Biochemist: The target is a DUF5348 domain-containing protein from Virgibacillus siamensis: MTEGVMTYEYDRDAWVVEINGYQYTLFCGESFELIVGQRNIPSRLELGENWYIVMEGNVPFDLRISNVYHIYI

The starting nanobody is: QVQLQESGGGLVQAGGSLRLSCAASGISLSGNSIAWYRQTPGKQRERIAIILQDGRIYYVDSVKGRFTISRDDAKNTMYLQMNSLIPEDTAVYYCNLRVRRSFDTDFFWGRGTQVTVSS

The predicted pose of the binder on its target:
Amino acid sequence: MTEGVMTYEYDRDAWVVEINGYQYTLFCGESFELIVGQRNIPSRLELGENWYIVMEGNVPFDLRISNVYHIYI
Amino acid sequence: QVQLQESGGGLVQAGGSLRLSCAASGISLSGNSIAWYRQTPGKQRERIAIILQDGRIYYVDSVKGRFTISRDDAKNTMYLQMNSLIPEDTAVYYCNLRVRRSFDTDFFWGRGTQVTVSS
């Protein structure tokens, strides 16, 4: 697993991860760990009316398309 | 070669209806996520309807109750039924297909079809 930076790409309506200079487009339903401080939180990317993740314990969290998220994938 | 081709667009009076079709070739719609987007000049493309891979369906508030997305996997075609049209629905409409790969997601877009709603 590798640390990456997840950003929203408007032209594709998708979340893209940059890892070691390569870019990957996440699939709806893709699993990763959200990095928050010193914690890695198991999460899954989902799409409803808006993009969101389902964190460990079935906890939904709406993503902000202007934010950058750090993940382990 | 994968192609998505929209049809059914055109000029319609306010209050009218249109049915957009999007035929896929070179790839199957079955088991994949399908969506309709629209775009007006100078604005970002907006996702207005989607059927997710697991079958869940979502609409943006501005079209809820008026538009219906559907699919016919036997014909490899997706549809957008547009009822109670208003001038604000005037836009280029694009169909979209998302296909999961091992390390990435493939996106396929139609070329777009113009819908113009006159008052």
């Amino acid at each position: 697993m590798t640390e990456g930076v997840m950003t929203y790409e408007y032209d594709r309506d998708a979340w893209v991860v940059e890892i070691n200079g390569y870019q990957y487009t996440l699939f709806c339903g893709e699993s990763f760990e959200l990095i928050v401080g010193q914690r890695n939180i198991p999460s899954r990317l989902e799409l409803g009316e808006n993009w969101y993740i389902v964190m460990e314990g079935n906890v939904p969290f709406d993503l902000r398309i202007s934010n950058v998220y750090h993940i382990y994938i | 070669q994968v192609q998505l081709q929209e049809s059914g667009g055109g000029l319609v009076q306010a209050g009218g209806s249109l049915r957009l079709s999007c035929a896929a070739s070179g790839i199957s719609l079955s088991g994949n996520s399908i969506a309709w987007y629209r775009q007006t000049p100078g604005k970002q493309r907006e996702r207005i309807a989607i059927i997710l891979q697991d079958g869940r369906i979502y609409y943006v508030d501005s079209v809820k109750g008026r538009f219906t997305i559907s699919r016919d996997d036997a014909k490899n075609t997706m549809y957008l039924q547009m009822n109670s049209l208003i001038p604000e629905d005037t836009a280029v409409y694009y169909c979209n297909l998302r296909v999961r790969r091992s390390f990435d997601t493939d996106f396929f877009w139609g070329r777009g079809t113009q819908v113009t709603v006159s008052s």

How does it sit?

Structural biologist: Every structure and binding effect here comes from computation, not experiment. The binder's Tyr37, Arg47 and Arg98 converge on target Asp13. In CDR2, Leu52 lies against target Cys28 and Leu47, and Arg56 pairs with target Glu46. CDR3 covers the target's Arg12, Ala14, Thr25 and Phe27.

Biochemist: What does Y58R/R100M/F107L do?

Structural biologist: This mutant is expected to be a much weaker binder. Originally, Tyr58 meets target Gly48, Arg100 meets target Phe27, and Phe107 covers target Arg12, Ala14 and Thr25. The mutant cannot be placed reliably, so no single mutation takes the blame.

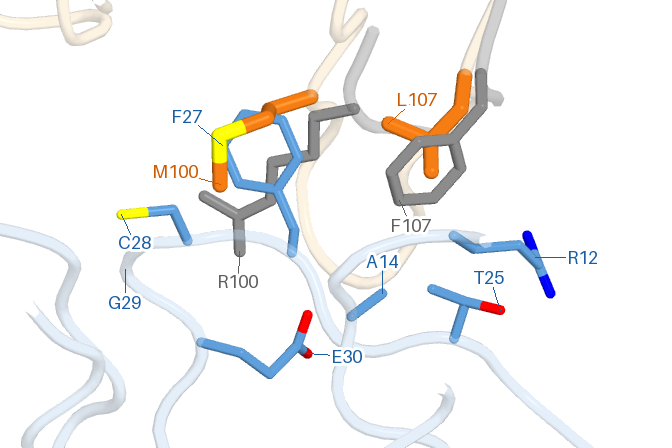
F107L and R100M overlaid on the earlier pose, with old side chains gray, new ones orange, and target residues including Arg12, Thr25 and Phe27 blue. The close-ups each come from a single predicted structure, whose polar contacts are dashed; the text goes by what most predictions agree on, which may be fewer bonds.

Biochemist: And R101L/F107Q, on the starting design?

Structural biologist: The modelled interaction gets stronger, making this the incumbent, the design to build on. Gln107 trades aromatic packing for a hydrogen bond to the target's Arg12 backbone; position 101 has no steady contact either way. The pose shifts, bringing binder Arg98 against target Leu47 and Trp51, which may outweigh lost bonds to target Glu46 and Thr25.

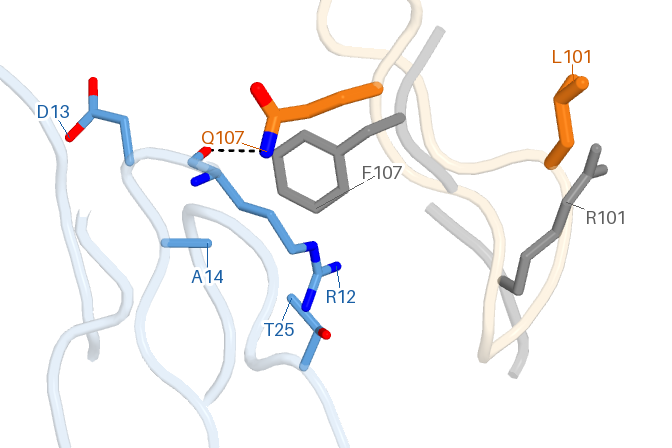
F107Q and R101L, with target Arg12, Asp13, Ala14 and Thr25.

Biochemist: What about adding S33M/F103G?

Structural biologist: It is more likely to bind, by the model, and both mutations carry forward. In CDR1, Ser33 had no steady partner, whereas methionine reaches target Leu47, a plausible hydrophobic gain. Position 103 only grazes the target before and after, though glycine's flexibility could contribute.

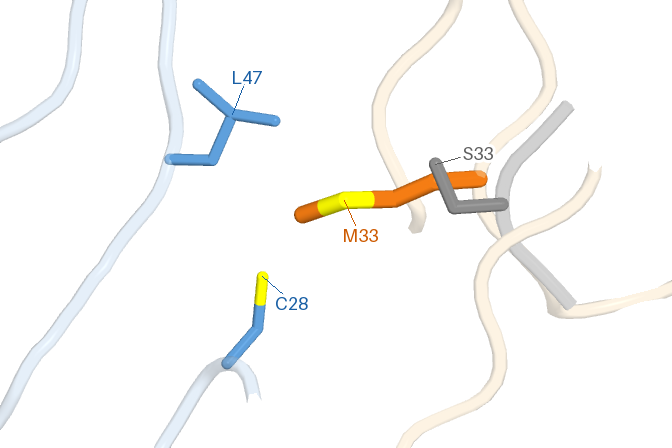
S33M, with target Cys28 and Leu47.

Biochemist: How does G103D/D106E fare?

Structural biologist: The modelled interaction gets much weaker. Asp106 rested against target Phe27, but the longer glutamate finds no steady contact, and Asp103 only brushes target Tyr24. The binder moves, taking its Met33 and Arg98 off target Leu47.

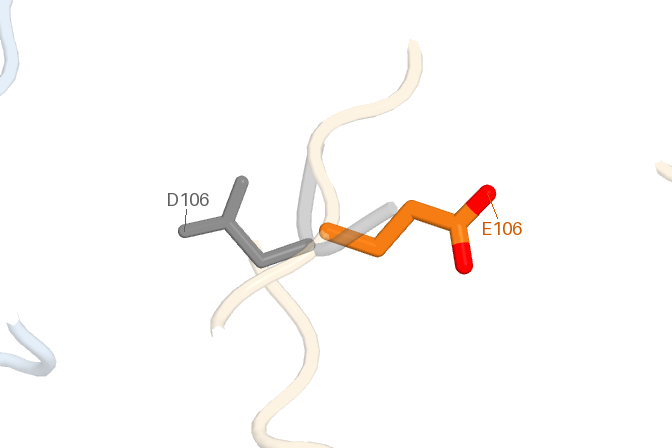
D106E, with the old binder overlaid on the new pose.

Biochemist: And M33F/R98S/D106V?

Structural biologist: By the model, it is far less likely to bind, and no dependable pose emerges. The replaced residues contacted target Asp13, Phe27, Leu47 and Trp51. Serine cannot reproduce Arg98's salt bridge to target Asp13, a likely cost, though not an isolated one.

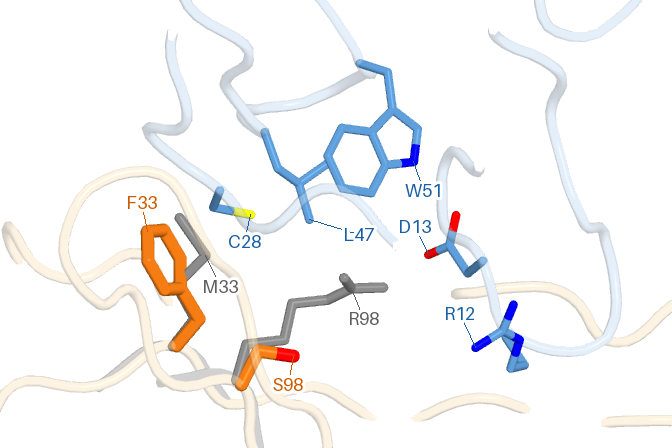
R98S and M33F overlaid on the earlier pose, with target Asp13, Leu47 and Trp51.

Biochemist: What happens with M33Q/Q107I?

Structural biologist: A weaker binder is expected. Gln33 leaves target Leu47 for target Phe27 and the Cys28 backbone. Ile107 touches target Arg12, but its side chain cannot hydrogen-bond. Binder Arg98 also loses its packing as the pose shifts, and the new contacts apparently fail to compensate.

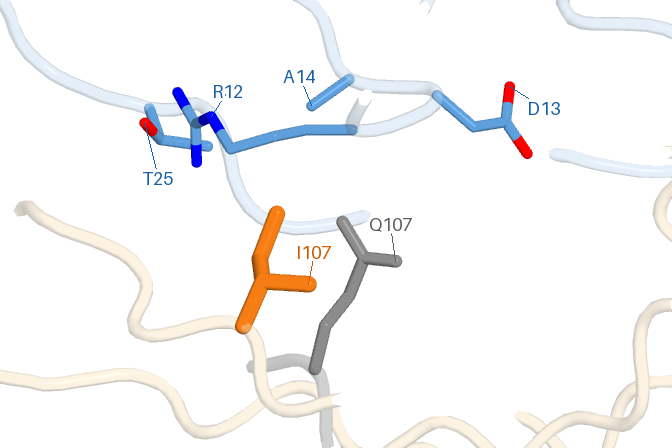
Q107I, with target Arg12, Asp13, Ala14 and Thr25.

Biochemist: What about L52Q/Y58M, in CDR2?

Structural biologist: The modelled interaction weakens. Leu52 and Tyr58 both lay against target Gly48, with the tyrosine also covering target Glu49. In a shifted pose, Gln52 hydrogen-bonds to the target's Leu47 backbone, and Met58 keeps only the Gly48 contact. A broad ring may suit that loop better.

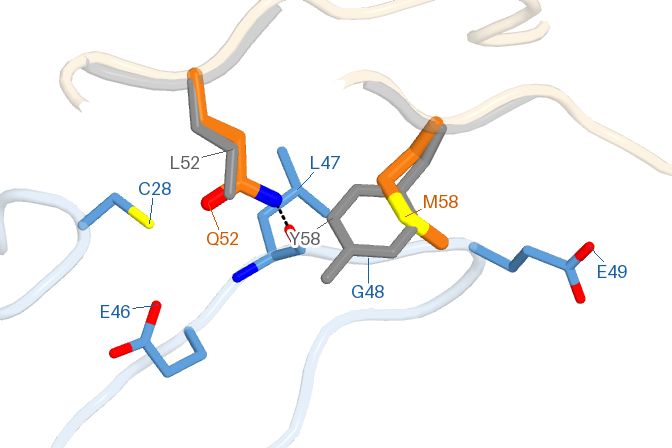
L52Q and Y58M, with the old binder overlaid on the new pose beside target Leu47, Gly48 and Glu49.

Biochemist: And S102G/Q107V?

Structural biologist: This mutant is less likely to bind, by the model. Gly102 loses serine's contact with target Phe27, and Val107 leans on target Arg12 without the hydrogen bond. Binder Met33 and Arg98 also slip off target Leu47, which may add to the cost.

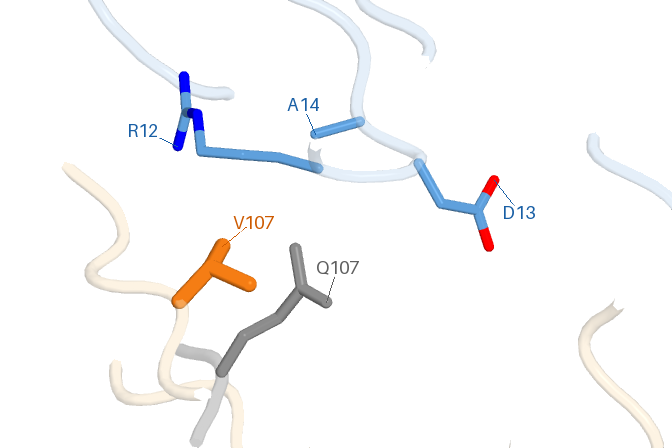
Q107V, with target Arg12, Asp13 and Ala14.

Biochemist: What comes of Y58P/Y59D/R98K?

Structural biologist: It is expected to be a weaker binder. Pro58 keeps target Gly48 but loses Glu49, which position 59 only skims either way. Lys98 retains the charge yet loses arginine's bonds to target Asp13 and its packing, suggesting that charge alone is insufficient.

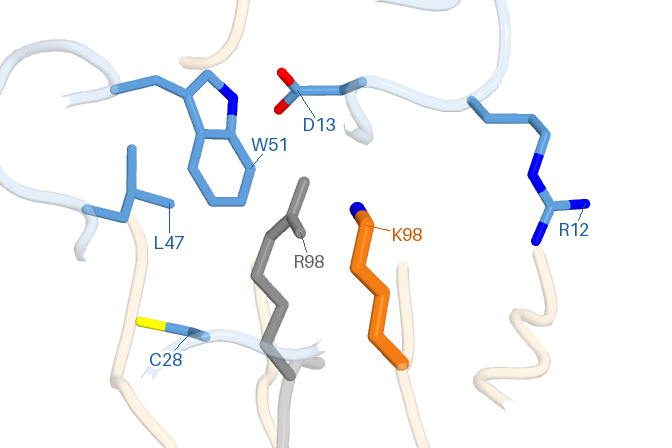
R98K, with target Asp13, Leu47 and Trp51.

Biochemist: And R98K/L101T?

Structural biologist: Here the modelled interaction becomes much weaker. Lysine again hardly reaches target Asp13, Thr101 loses leucine's faint contact with target Phe27, and the pose shifts. Arginine's longer reach and flat guanidinium group probably let it bond and pack simultaneously.

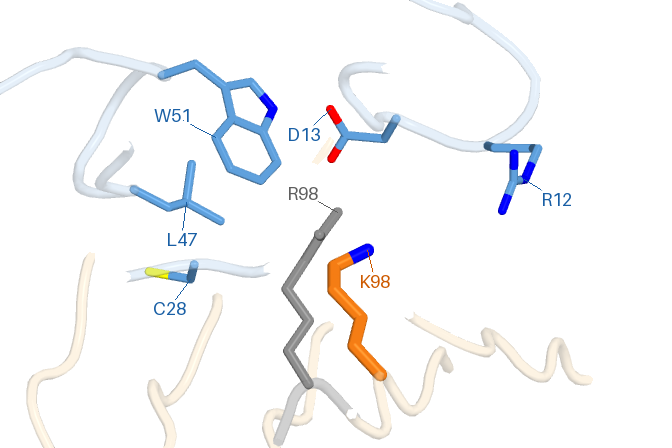
R98K, with target Arg12, Asp13, Leu47 and Trp51.

Biochemist: How about Y58Q/R98K/R100L?

Structural biologist: The model makes it far less likely to bind and offers no trustworthy placement. Besides replacing Tyr58 and Arg98, it removes Arg100, which in the incumbent forms a salt bridge with target Glu46, albeit near the target's like-charged Arg44. Leucine cannot make that bridge.

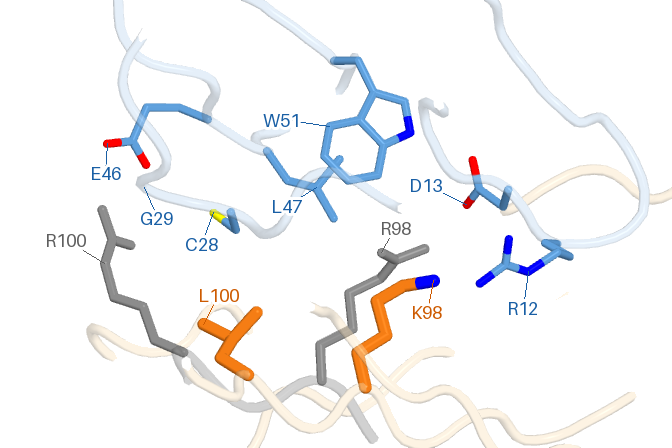
R98K and R100L, with target Asp13, Glu46, Leu47 and Trp51.

Biochemist: What does M33A/S102G give?

Structural biologist: A much weaker binder is expected. Ala33 no longer reaches target Leu47, Gly102 leaves target Phe27, and the pose moves. Alanine is probably too short to replace methionine's hydrophobic packing.

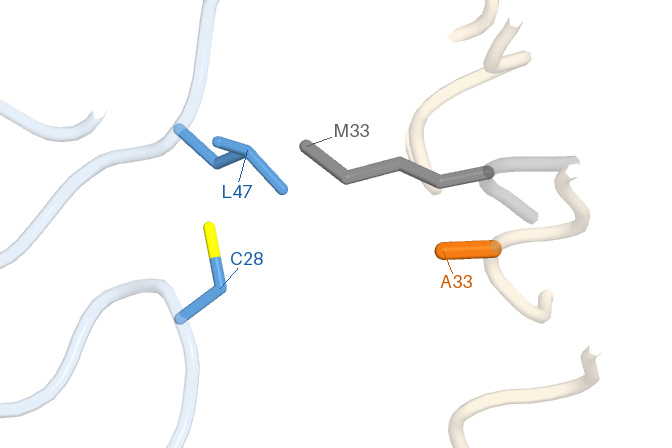
M33A, with target Cys28 and Leu47.

Biochemist: And Q53E/S102G/T105N?

Structural biologist: This is expected to be a stronger binder and becomes the incumbent. Positions 53 and 105 have no steady contacts before or after, and Gly102 merely grazes target Phe27, where serine packed. These contacts don't explain the gain, but S102G is evidently tolerated in this combination.

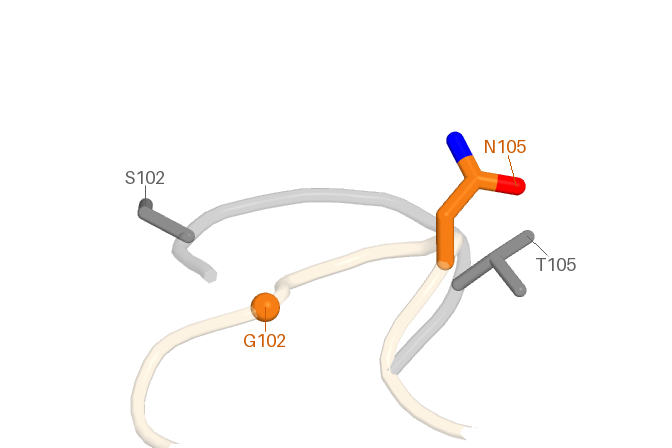
S102G and T105N, with the old binder overlaid on the new pose.

Biochemist: What does R100Q/G103A do to that incumbent?

Structural biologist: The modelled interaction gets weaker. Arg100 lay along target Cys28 and Gly29 and paired with target Glu46; neutral glutamine does neither. Ala103 loses a glancing contact with target Phe27, and the backbone hydrogen bond between binder Leu101 and target Cys28 disappears. Any relief from repulsion by target Arg44 seems insufficient.

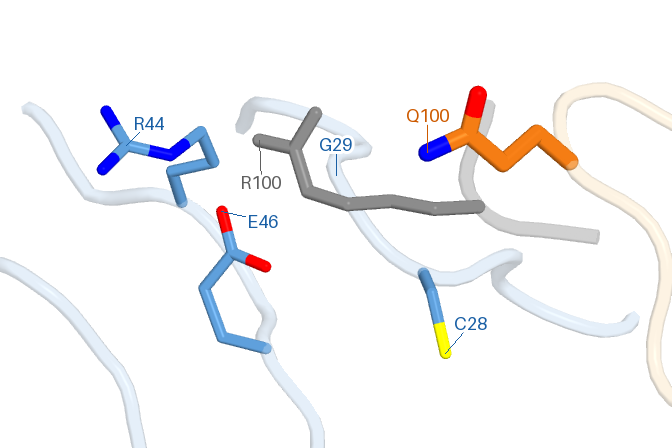
R100Q, with target Cys28, Gly29, Arg44 and Glu46.

Biochemist: And G103F/Q107V?

Structural biologist: Binding is less likely, by the model. Neither new residue makes steady contact, so Gln107's hydrogen bond to target Arg12 goes unreplaced. Binder Leu101 again loses its bond to target Cys28, hinting that Gly103 permits the necessary loop shape.

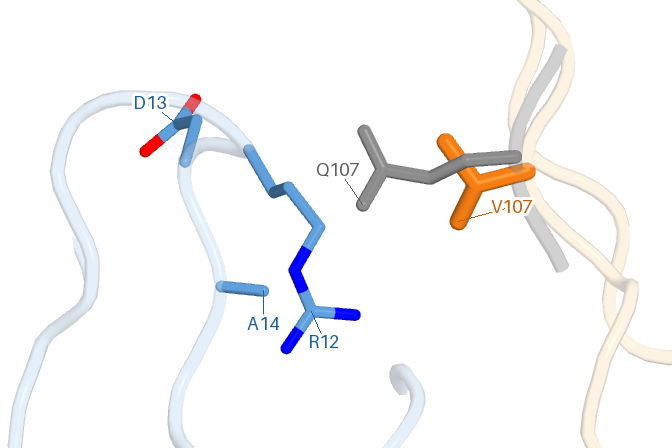
Q107V, with target Arg12, Asp13 and Ala14.

Biochemist: What about L52M/R98N/R100Q?

Structural biologist: It is expected to be a far weaker binder, with no reliable pose. Leu52 contacted target Gly48, while the arginines paired with target Asp13 and Glu46. Shorter, neutral amides cannot form those salt bridges, which probably contributes.

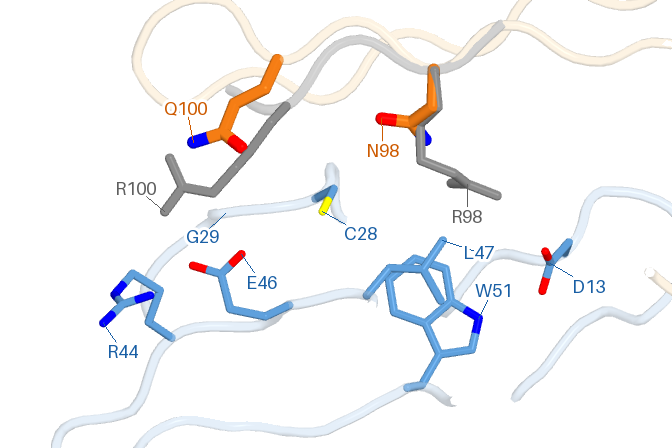
R100Q and R98N overlaid on the earlier pose, with target Asp13, Glu46, Leu47 and Trp51.

Biochemist: Which design comes out best?

Structural biologist: The one carrying S33M/Q53E/R101L/S102G/F103G/T105N/F107Q. Its interface is confidently predicted, and it is expected to be a much stronger binder than the start: QVQLQESGGGLVQAGGSLRLSCAASGISLSGNMIAWYRQTPGKQRERIAIILEDGRIYYVDSVKGRFTISRDDAKNTMYLQMNSLIPEDTAVYYCNLRVRLGGDNDQFWGRGTQVTVSS

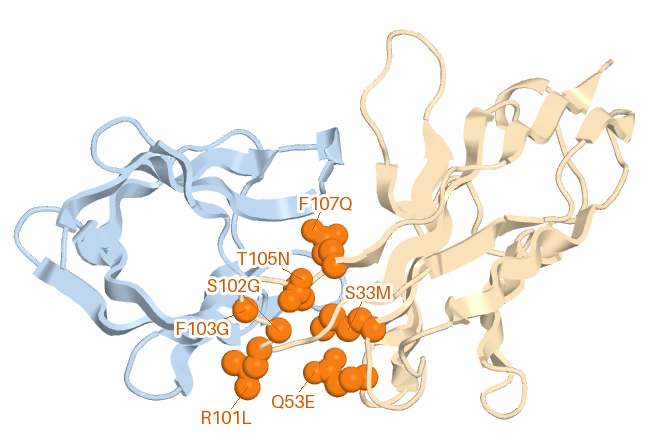
The final complex, with the target pale blue, the binder pale orange and mutated side chains as orange spheres.

Biochemist: So what does this target want from a binder?

Structural biologist: The predictions favor surrounding target Asp13 with the binder's Tyr37, Arg47 and Arg98, and pairing target Glu46 with binder Arg100. They favor hydrophobic Met33 and Ile50 against target Leu47, with binder Leu52 and aromatic Tyr58 over the target's Gly48 loop. They also favor hydrogen bonds to the target's backbone, from the binder's Gln107 side chain to Arg12 and from its Leu101 backbone to Cys28, perhaps helped by a flexible Gly103.

They argue against replacing binder Arg98, even with lysine, neutralizing position 100, putting aliphatic residues at 107, or giving up Met33 or Tyr58. Because the mutations always came in groups, each preference remains an inference.